Designing a minibinder for a flavin reductase like protein

An arginine sits on a loop of our target, a flavin reductase like domain-containing protein. It offers a binder several kinds of chemistry at once: a positive charge, a flat tip that donates hydrogen bonds, and a hydrocarbon stem to lean against.

The target sequence: MFKEVKKYNYRIIHPKLVALISSIDDNNRANICTVAWIMPVSIDPPLVAVALQTRHKTTHNILKTKEFVVNIPQIQQKEIVKKCGSISGWEVDKISKFHIKLEDSKKISTPRVSNSVAYLECQLHAYFEAGDHYIITGKIIHAEADSRYFKNMWEDEPPLLFHFGSDIYGIIKRL

The starting minibinder, 69 residues long: HRVYRTREEIRAALYALNRRLKRLLRDGDATERDKRALTLVGKGMVKLEVEDNEDRARAYLNQAEEALQ

In silico complex, binder last:
């Protein structure tokens, strides 16, 4: 039986893969933001898109510095994921408060979140206003993944988090 | 009020609203008006700081202030 969905209708596209977006400001201070509104959008050049609220510090950092990292967290990092906010969540100084460990990226100045299972080091490609968000595209100039879990694709039971909505998360298993 | 503000006055006002409204949001005290204003402040800051477009930044600032009335 079908029923009209008025509130939170965009969550029909969930569950979505969770990522942590790292960025830096003009003073080289790092910021980490949890996102689920991310997708690949081009093969050649290799582009990803992320939707970020106009008010987020992450948005302003990326548009100013023109770089960001997509960090793919593992299941054990669920608490960092929850605390680093959501599309409707809070912005705070998360790195100091939650003891988030950072490491250098290979190709850009923006640091990576240690213990992630994959990284996309991105250079800003373009951005567009979309209501209360910017759609931001990034060119993937470097990518790494933990070869225990990813070769050409993720293994059968990858250590990935998926977001359903609110603070509800899940996992995935290949058919 | 429709006083023509300088670039520095626009920047100061946007950053002050940003700090105040983000504090309200962080503390769980933000109203729907506050959230709408913060969206507009975010757009204004991008227009000013990234695109160097003072006129559009001023327009977004004015809209944010109106949303808070």
């Amino acid at each position: 039986m079908f029923k009209e969905v008025k509130k939170y209708n965009y969550r029909i596209i969930h569950p979505k893969l969770v990522a942590l977006i790292s960025s830096i400001d003009d003073n080289n201070r790092a910021n980490i933001c949890t996102v689920a509104w991310i997708m690949p959008v081009s093969i050649d050049p290799p582009l990803v898109a992320v939707a970020l609220q106009t008010r987020h510090k992450t948005t302003h950092n990326i548009l100013k510095t023109k770089e960001f990292v997509v960090n793919i967290p593992q299941i054990q990092q669920k608490e960092i994921v929850k605390k680093c906010g959501s599309i409707s969540g809070w912005e705070v100084d998360k790195i100091s408060k939650f003891h988030i460990k950072l490491e250098d990226s290979k190709k850009i100045s923006t640091p990576r979140v240690s213990n992630s299972v994959a990284y996309l080091e991105c250079q800003l490609h373009a951005y567009f206003e979309a209501g209360d968000h910017y759609i931001i595209t990034g060119k993937i100039i470097h990518a790494e993944a933990d070869s225990r879990y990813f070769k050409n694709m993720w293994e059968d039971e990858p250590p990935l988090l998926f977001h359903f909505g609110s603070d509800i998360y899940g996992i995935i298993k290949r058919l | 009020h429709r006083v023509y503000r300088t670039r520095e006055e626009i920047r100061a006002a946007l950053y002050a609203l940003n700090r105040r409204l983000k504090r309200l949001l962080r503390d769980g005290d933000a109203t729907e008006r506050d959230k709408r204003a913060l969206t507009l402040v975010g757009k204004g800051m991008v227009k000013l700081e990234v695109e160097d477009n003072e006129d559009r930044a001023r327009a977004y600032l004015n809209q944010a202030e109106e949303a808070l009335q």

All structures and binding effects here come from computation, and only experiments could confirm them.

At the start, the binder's Lys22 and Leu25 in helix 1 and Leu38 in helix 2 gather around that arginine, Arg55. Helix 2 continues across the target, meeting the loop residue Thr54, the helical His60 and Leu63, and the strand residues Tyr127, Glu129 and Tyr134. Each step mutates the parent, the best design so far, and its mutations are kept only if the result ranks higher.

Step 1 is E51H, which ranks far lower than the parent. Glu51, in helix 2, accepts a hydrogen bond from the target's Tyr127, and with histidine there the binder can no longer be placed reliably. Histidine can form hydrogen bonds too, but it probably cannot reproduce the reach and charge of the carboxylate.

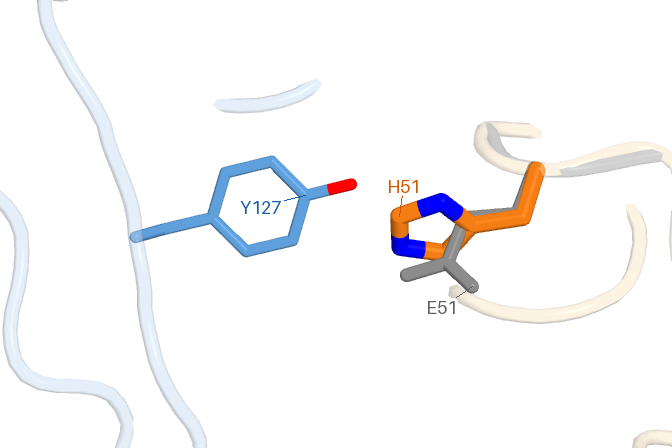
E51H overlaid on the parent's pose near the target's Tyr127, with the old side chain gray, the new one orange and target residues blue. In every panel, a dashed line is a polar contact in that particular model; the text goes by what most predictions agree on, which may be fewer bonds.

Step 2, R26M/Y60R, leaves the ranking about level, so the parent stays. In helix 1, Arg26 only grazes the target's Glu91, while methionine rests against the neighboring Trp90. In helix 3, Tyr60's hydrogen bond to the target's Glu129 becomes a salt bridge from arginine. Both pairings make chemical sense, yet together they bring no predicted gain.

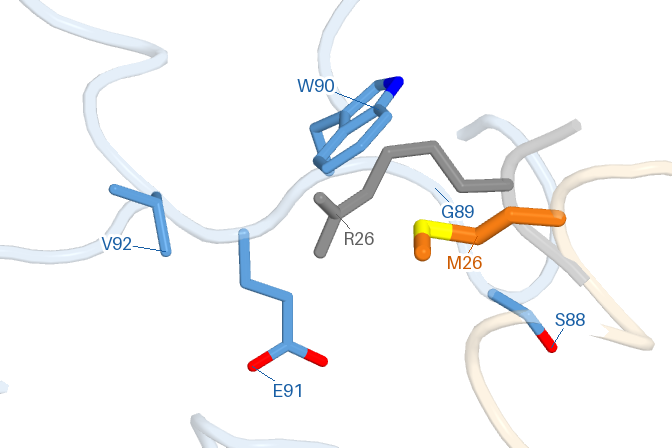
R26M beside the target loop from Ser88 to Val92.

In step 3, R26F/V46Y/E49Y is predicted to weaken binding greatly. No convincing complex emerges, so only the parent's contacts offer clues. The binder's Arg26 and Glu49 are at the fringe, whereas its Val46 nestles against the target's Leu63 and Tyr134. Tyrosine may be too large for that spot, though the other mutations could share the blame.

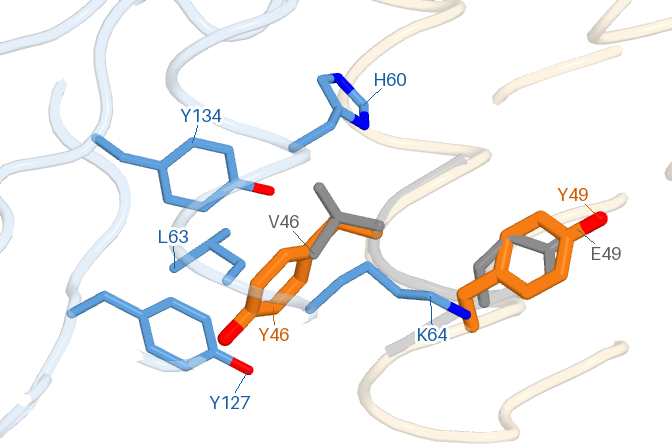
V46Y and E49Y on the parent's pose, among the target's His60, Leu63, Lys64, Tyr127 and Tyr134.

Step 4 makes D27E/L38A, which ranks higher and becomes the parent. Binder position 27 has no lasting contact with the target before or after. Leu38 lies against the target's Arg55, while alanine only brushes that residue and Thr54, and the binder's Lys22 loses its hydrogen bond to the Arg55 backbone. These losses do not explain the gain. Perhaps a smaller side chain lets helix 1 settle differently, since its Lys22 now meets the target's Gly89 and its Arg26 lies along Ser88 and Trp90.

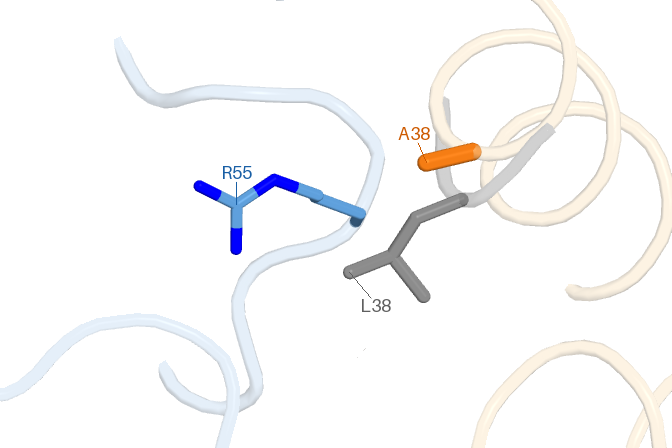
L38A next to the target's Arg55.

With K22Y/R26K/V50D, step 5 ranks far lower. The binder's position on the target becomes uncertain. Its Val50, in helix 2, had rested on the target's Leu63 and Lys64, and pressing a charged aspartate against a leucine is likely to be costly. The helix 1 mutations also replace residues that touch the target's Trp90 loop, so the cause cannot be narrowed to one site.

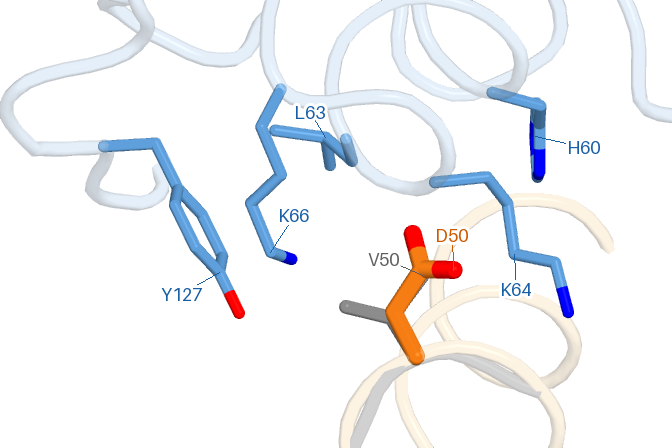
V50D on the parent's pose, with target residues including Leu63 and Lys64.

Step 6 tries E49W alone, and predicted binding weakens sharply. Glu49, in helix 2, makes only glancing contact with the target's Lys64, yet the tryptophan variant finds no dependable placement. The added bulk or the loss of a negative charge near that lysine may be responsible. A lightly engaged position is not necessarily free to change.

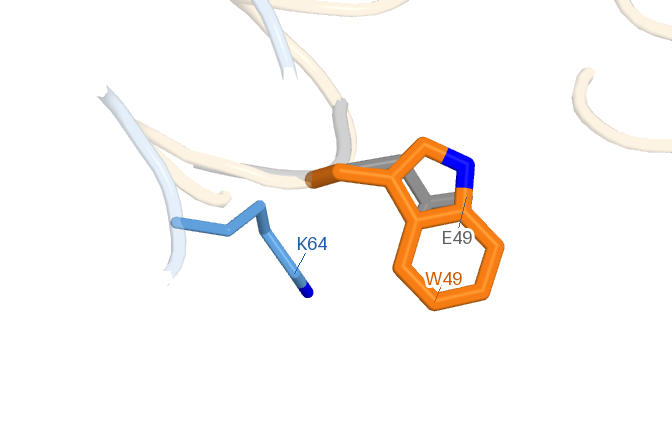
E49W on the parent's pose, beside the target's Lys64.

Step 7, R19H/R23A/K47H, ranks lower. Positions 19 and 23 in helix 1 have no stable partner on the target in either design. In helix 2, His47 forms a hydrogen bond with the target's Glu129, which Lys47 had only skimmed. The contacts leave the drop unexplained, and they show that a design can gain a hydrogen bond and still fall behind.

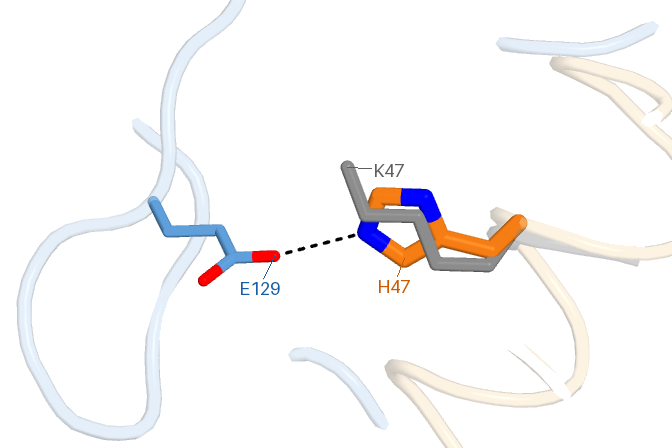
K47H and the target's Glu129.

The pair G42L/V46I in step 8 ranks far below the parent, and gives no trustworthy model of the complex. Gly42 lies where helix 2 passes the target's Thr54, Arg55 and His60. Having no side chain may allow a close approach that leucine would block. Isoleucine also adds a carbon where the binder's Val46 fits against the target's Leu63 and Tyr134, so crowding is plausible at either position.

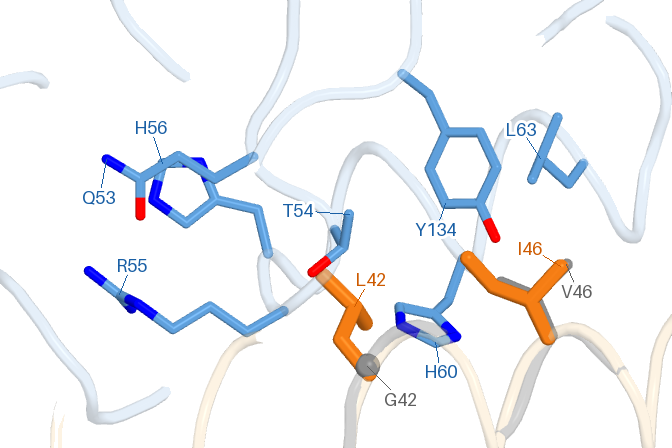
G42L and V46I on the parent's pose, with target residues including Thr54, Arg55, His60, Leu63 and Tyr134.

Step 9 introduces R23K/R26P/T39I and is predicted to weaken binding by a wide margin. Binder position 23 stays unengaged, and Ile39 keeps the threonine's backbone hydrogen bond to the target's Thr54 and its contact with Asp132. Pro26 gives up the arginine's hold on the target's Ser88 and Trp90 and scarcely reaches Glu91. Proline also lacks the backbone NH that a helix relies on, making it a likely, though unproven, culprit.

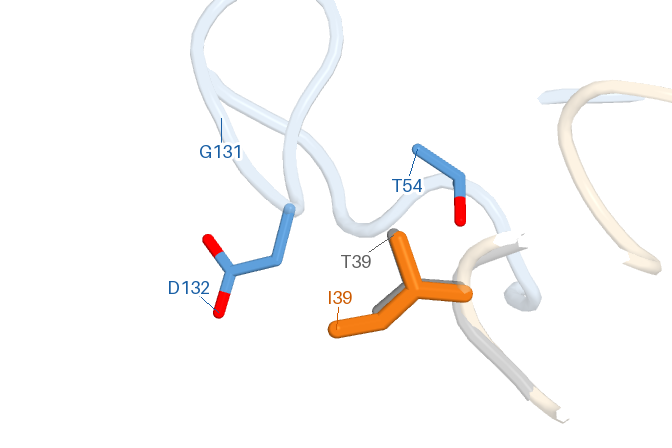
T39I with the target's Thr54, Gly131 and Asp132.

In step 10, L25S/G42K ranks far lower, and the binder has no well-defined position. Serine removes the hydrocarbon surface that Leu25 lays against the target's Arg55. Lysine at binder position 42 puts a long, positive side chain near that same arginine, where there had been none. Either change could disrupt the fit.

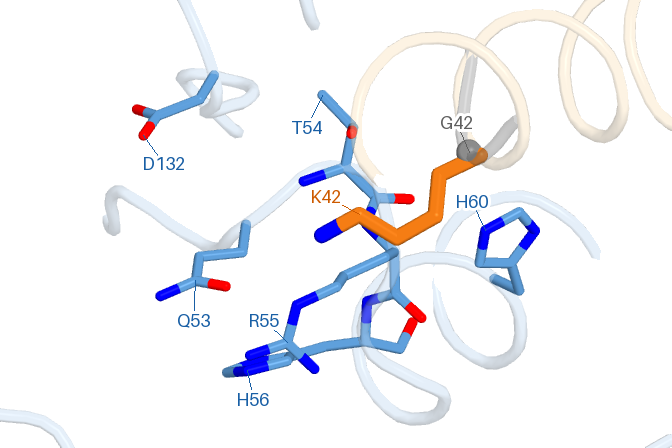
G42K on the parent's pose, with target residues including Thr54, Arg55, His60 and Asp132.

Step 11 brings N18I/L25R/E49D, which is predicted to strengthen binding, and all three mutations carry forward. Asn18 had no regular contact, but isoleucine lies against the target's Arg55 and Trp90, whose stem and ring suit a nonpolar partner. Asp49, though shorter than glutamate, engages more closely. It rests on the target's His60, hydrogen bonds to it, and makes a backbone hydrogen bond with Lys64.

The binder's Arg25 keeps the leucine's contact with Arg55 but brings like charges together, so it may be merely tolerated. Elsewhere, the binder's Tyr15, Arg19 and Lys22 gain contact with the target's Trp90, Glu91 and Ser88 respectively, while its Tyr60 lets go of Glu129. Helix 1 is now more broadly engaged, though this step cannot divide the credit.

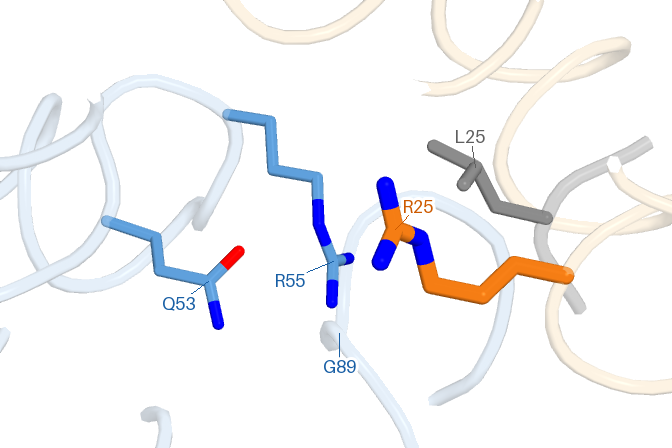
L25R near the target's Gln53, Arg55 and Gly89.

D49A, in step 12, ranks far lower than this new parent. Alanine loses the hydrogen bonds to the target's His60 and Lys64, retaining just a faint touch on the lysine. Farther away, the binder's Arg19 slips off Glu91 and its Ala38 off Arg55. This single mutation shows that the aspartate matters here, probably by holding helix 2 against the target's helix.

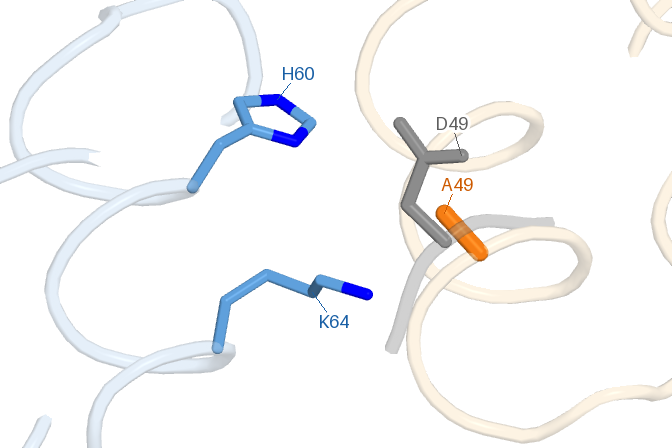
D49A with the target's His60 and Lys64.

Step 13 combines K22W/G42K, and the expected binding is much weaker. No reliable bound arrangement appears. In the parent, Lys22 touches the target's Ser88 and forms a salt bridge with Glu91, which tryptophan cannot supply. Every design that replaces the binder's Gly42 has now fallen a long way, which suggests a lack of room there, although each carries another mutation too.

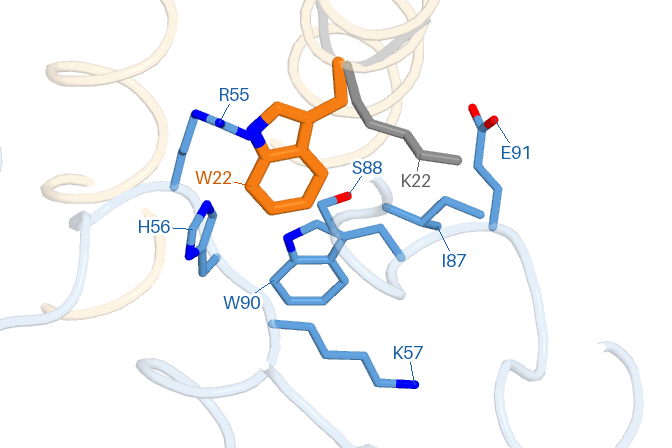
K22W on the parent's pose, with target residues including Arg55, Ser88, Trp90 and Glu91.

Step 14 is K43N, and it ranks far lower. From helix 2, Lys43 lies along the target's Thr54 and Glu129, forms a salt bridge with that glutamate, and hydrogen bonds to the backbone of Gly131. Asparagine still touches Thr54 and finds a hydrogen bond to the target's Tyr134, but loses the rest. This site seems to need both the length and the charge of lysine.

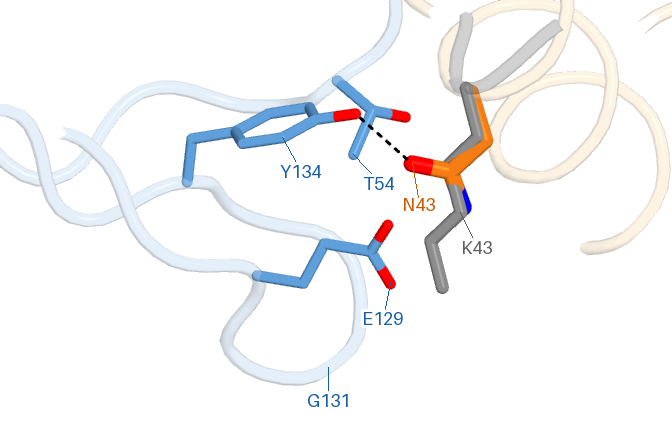
K43N among the target's Thr54, Glu129, Gly131 and Tyr134.

In step 15, A38H/D49W is predicted to weaken binding. His38 touches the target's Arg55, as alanine does. Trp49 keeps the backbone hydrogen bond with the target's Lys64 but loses His60. The binder's Tyr60 regains its bond to Glu129, while its Tyr15, Ile18 and Arg19 part from the target's Trp90, Arg55 and Glu91 respectively. Losing His60 is a plausible cause, as with D49A, though His38 may also affect the result.

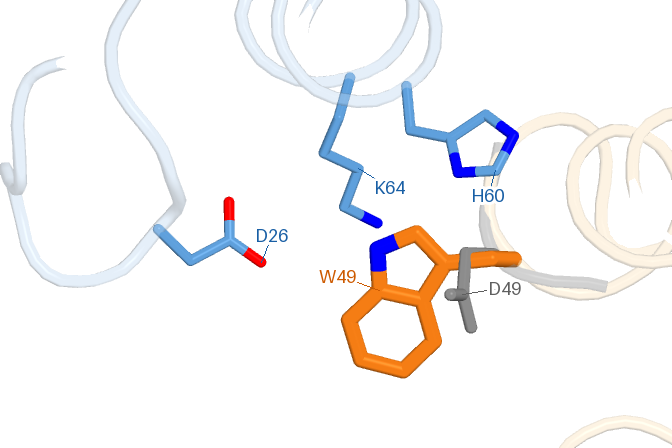
D49W with the target's Asp26, His60 and Lys64.

Step 16 makes M45A, which ranks below the parent. Met45 reaches from helix 2 to the target's Trp90, a good match of flexible, sulfur-bearing chain and aromatic ring. Alanine manages only slight contact with the target's His60. The same helix 1 contacts disappear as in step 15, and the binder's Tyr60 again bonds to Glu129. Methionine may therefore help seat the neighboring helix as well.

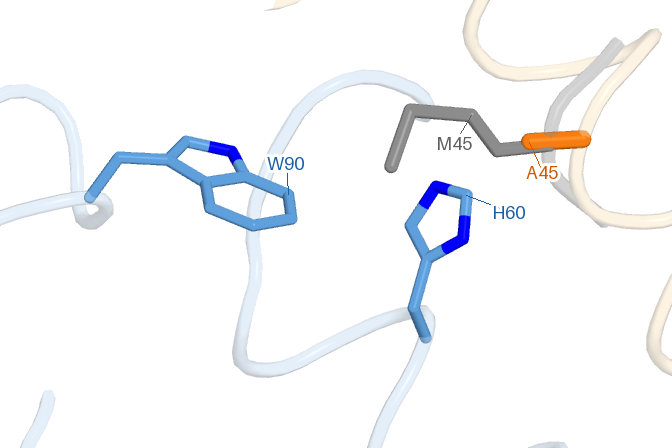
M45A with the target's His60 and Trp90.

Step 17, K22E, ranks higher and is kept. Lys22 had paired with the target's Glu91. Glutamate instead forms a salt bridge with the target's Arg55, and adds a hydrogen bond to the existing contact with Ser88. The binder's Met45 also picks up contact with His60. Both charges find a partner from this position, but the negative one may do better because it offsets the repulsion between the binder's Arg25 and the target's Arg55.

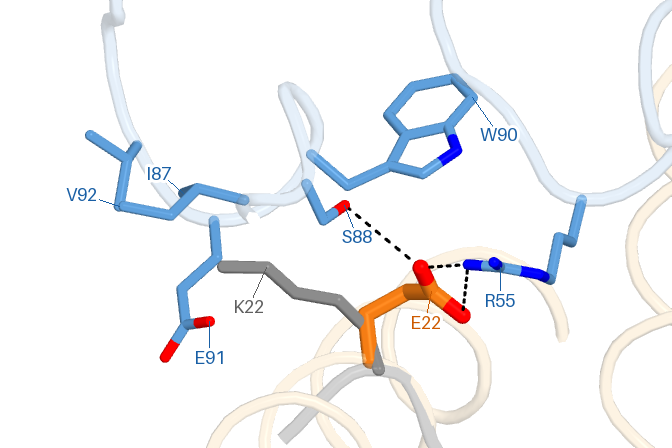
K22E with target residues including Arg55, Ser88, Trp90 and Glu91.

The best design overall is the product of step 17. It carries N18I/K22E/L25R/D27E/L38A/E49D, ranks far higher than the start, and has a confidently modelled interface.

Its sequence: HRVYRTREEIRAALYALIRRLERLRREGDATERDKRAATLVGKGMVKLDVEDNEDRARAYLNQAEEALQ

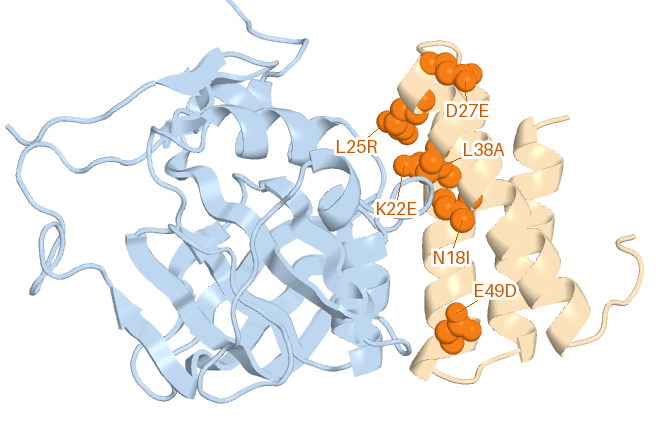
The whole final complex, with the target pale blue, the binder pale orange and the side chains that differ from the start as orange spheres.

Against this target, the predictions favor a helix 2 held by well-matched polar side chains: lysine at 43 for the target's Glu129 and Gly131, aspartate at 49 for His60 and Lys64, and glutamate at 51 for Tyr127. They also favor a long nonpolar residue, methionine, at 45 against the target's Trp90 and His60. Single mutations support each of these. The evidence is less direct for keeping binder positions 38 and 42 small, and for compact valines at 46 and 50 against the target's Leu63.

On helix 1, the predictions favor glutamate at 22, reaching the target's Arg55 and Ser88, and probably a hydrophobic residue at 18 against Arg55 and Trp90. They argue against short or neutral replacements for the charged anchors of helix 2 and, more tentatively, against added bulk at binder positions 42 and 46, an acid at 50, and proline within helix 1.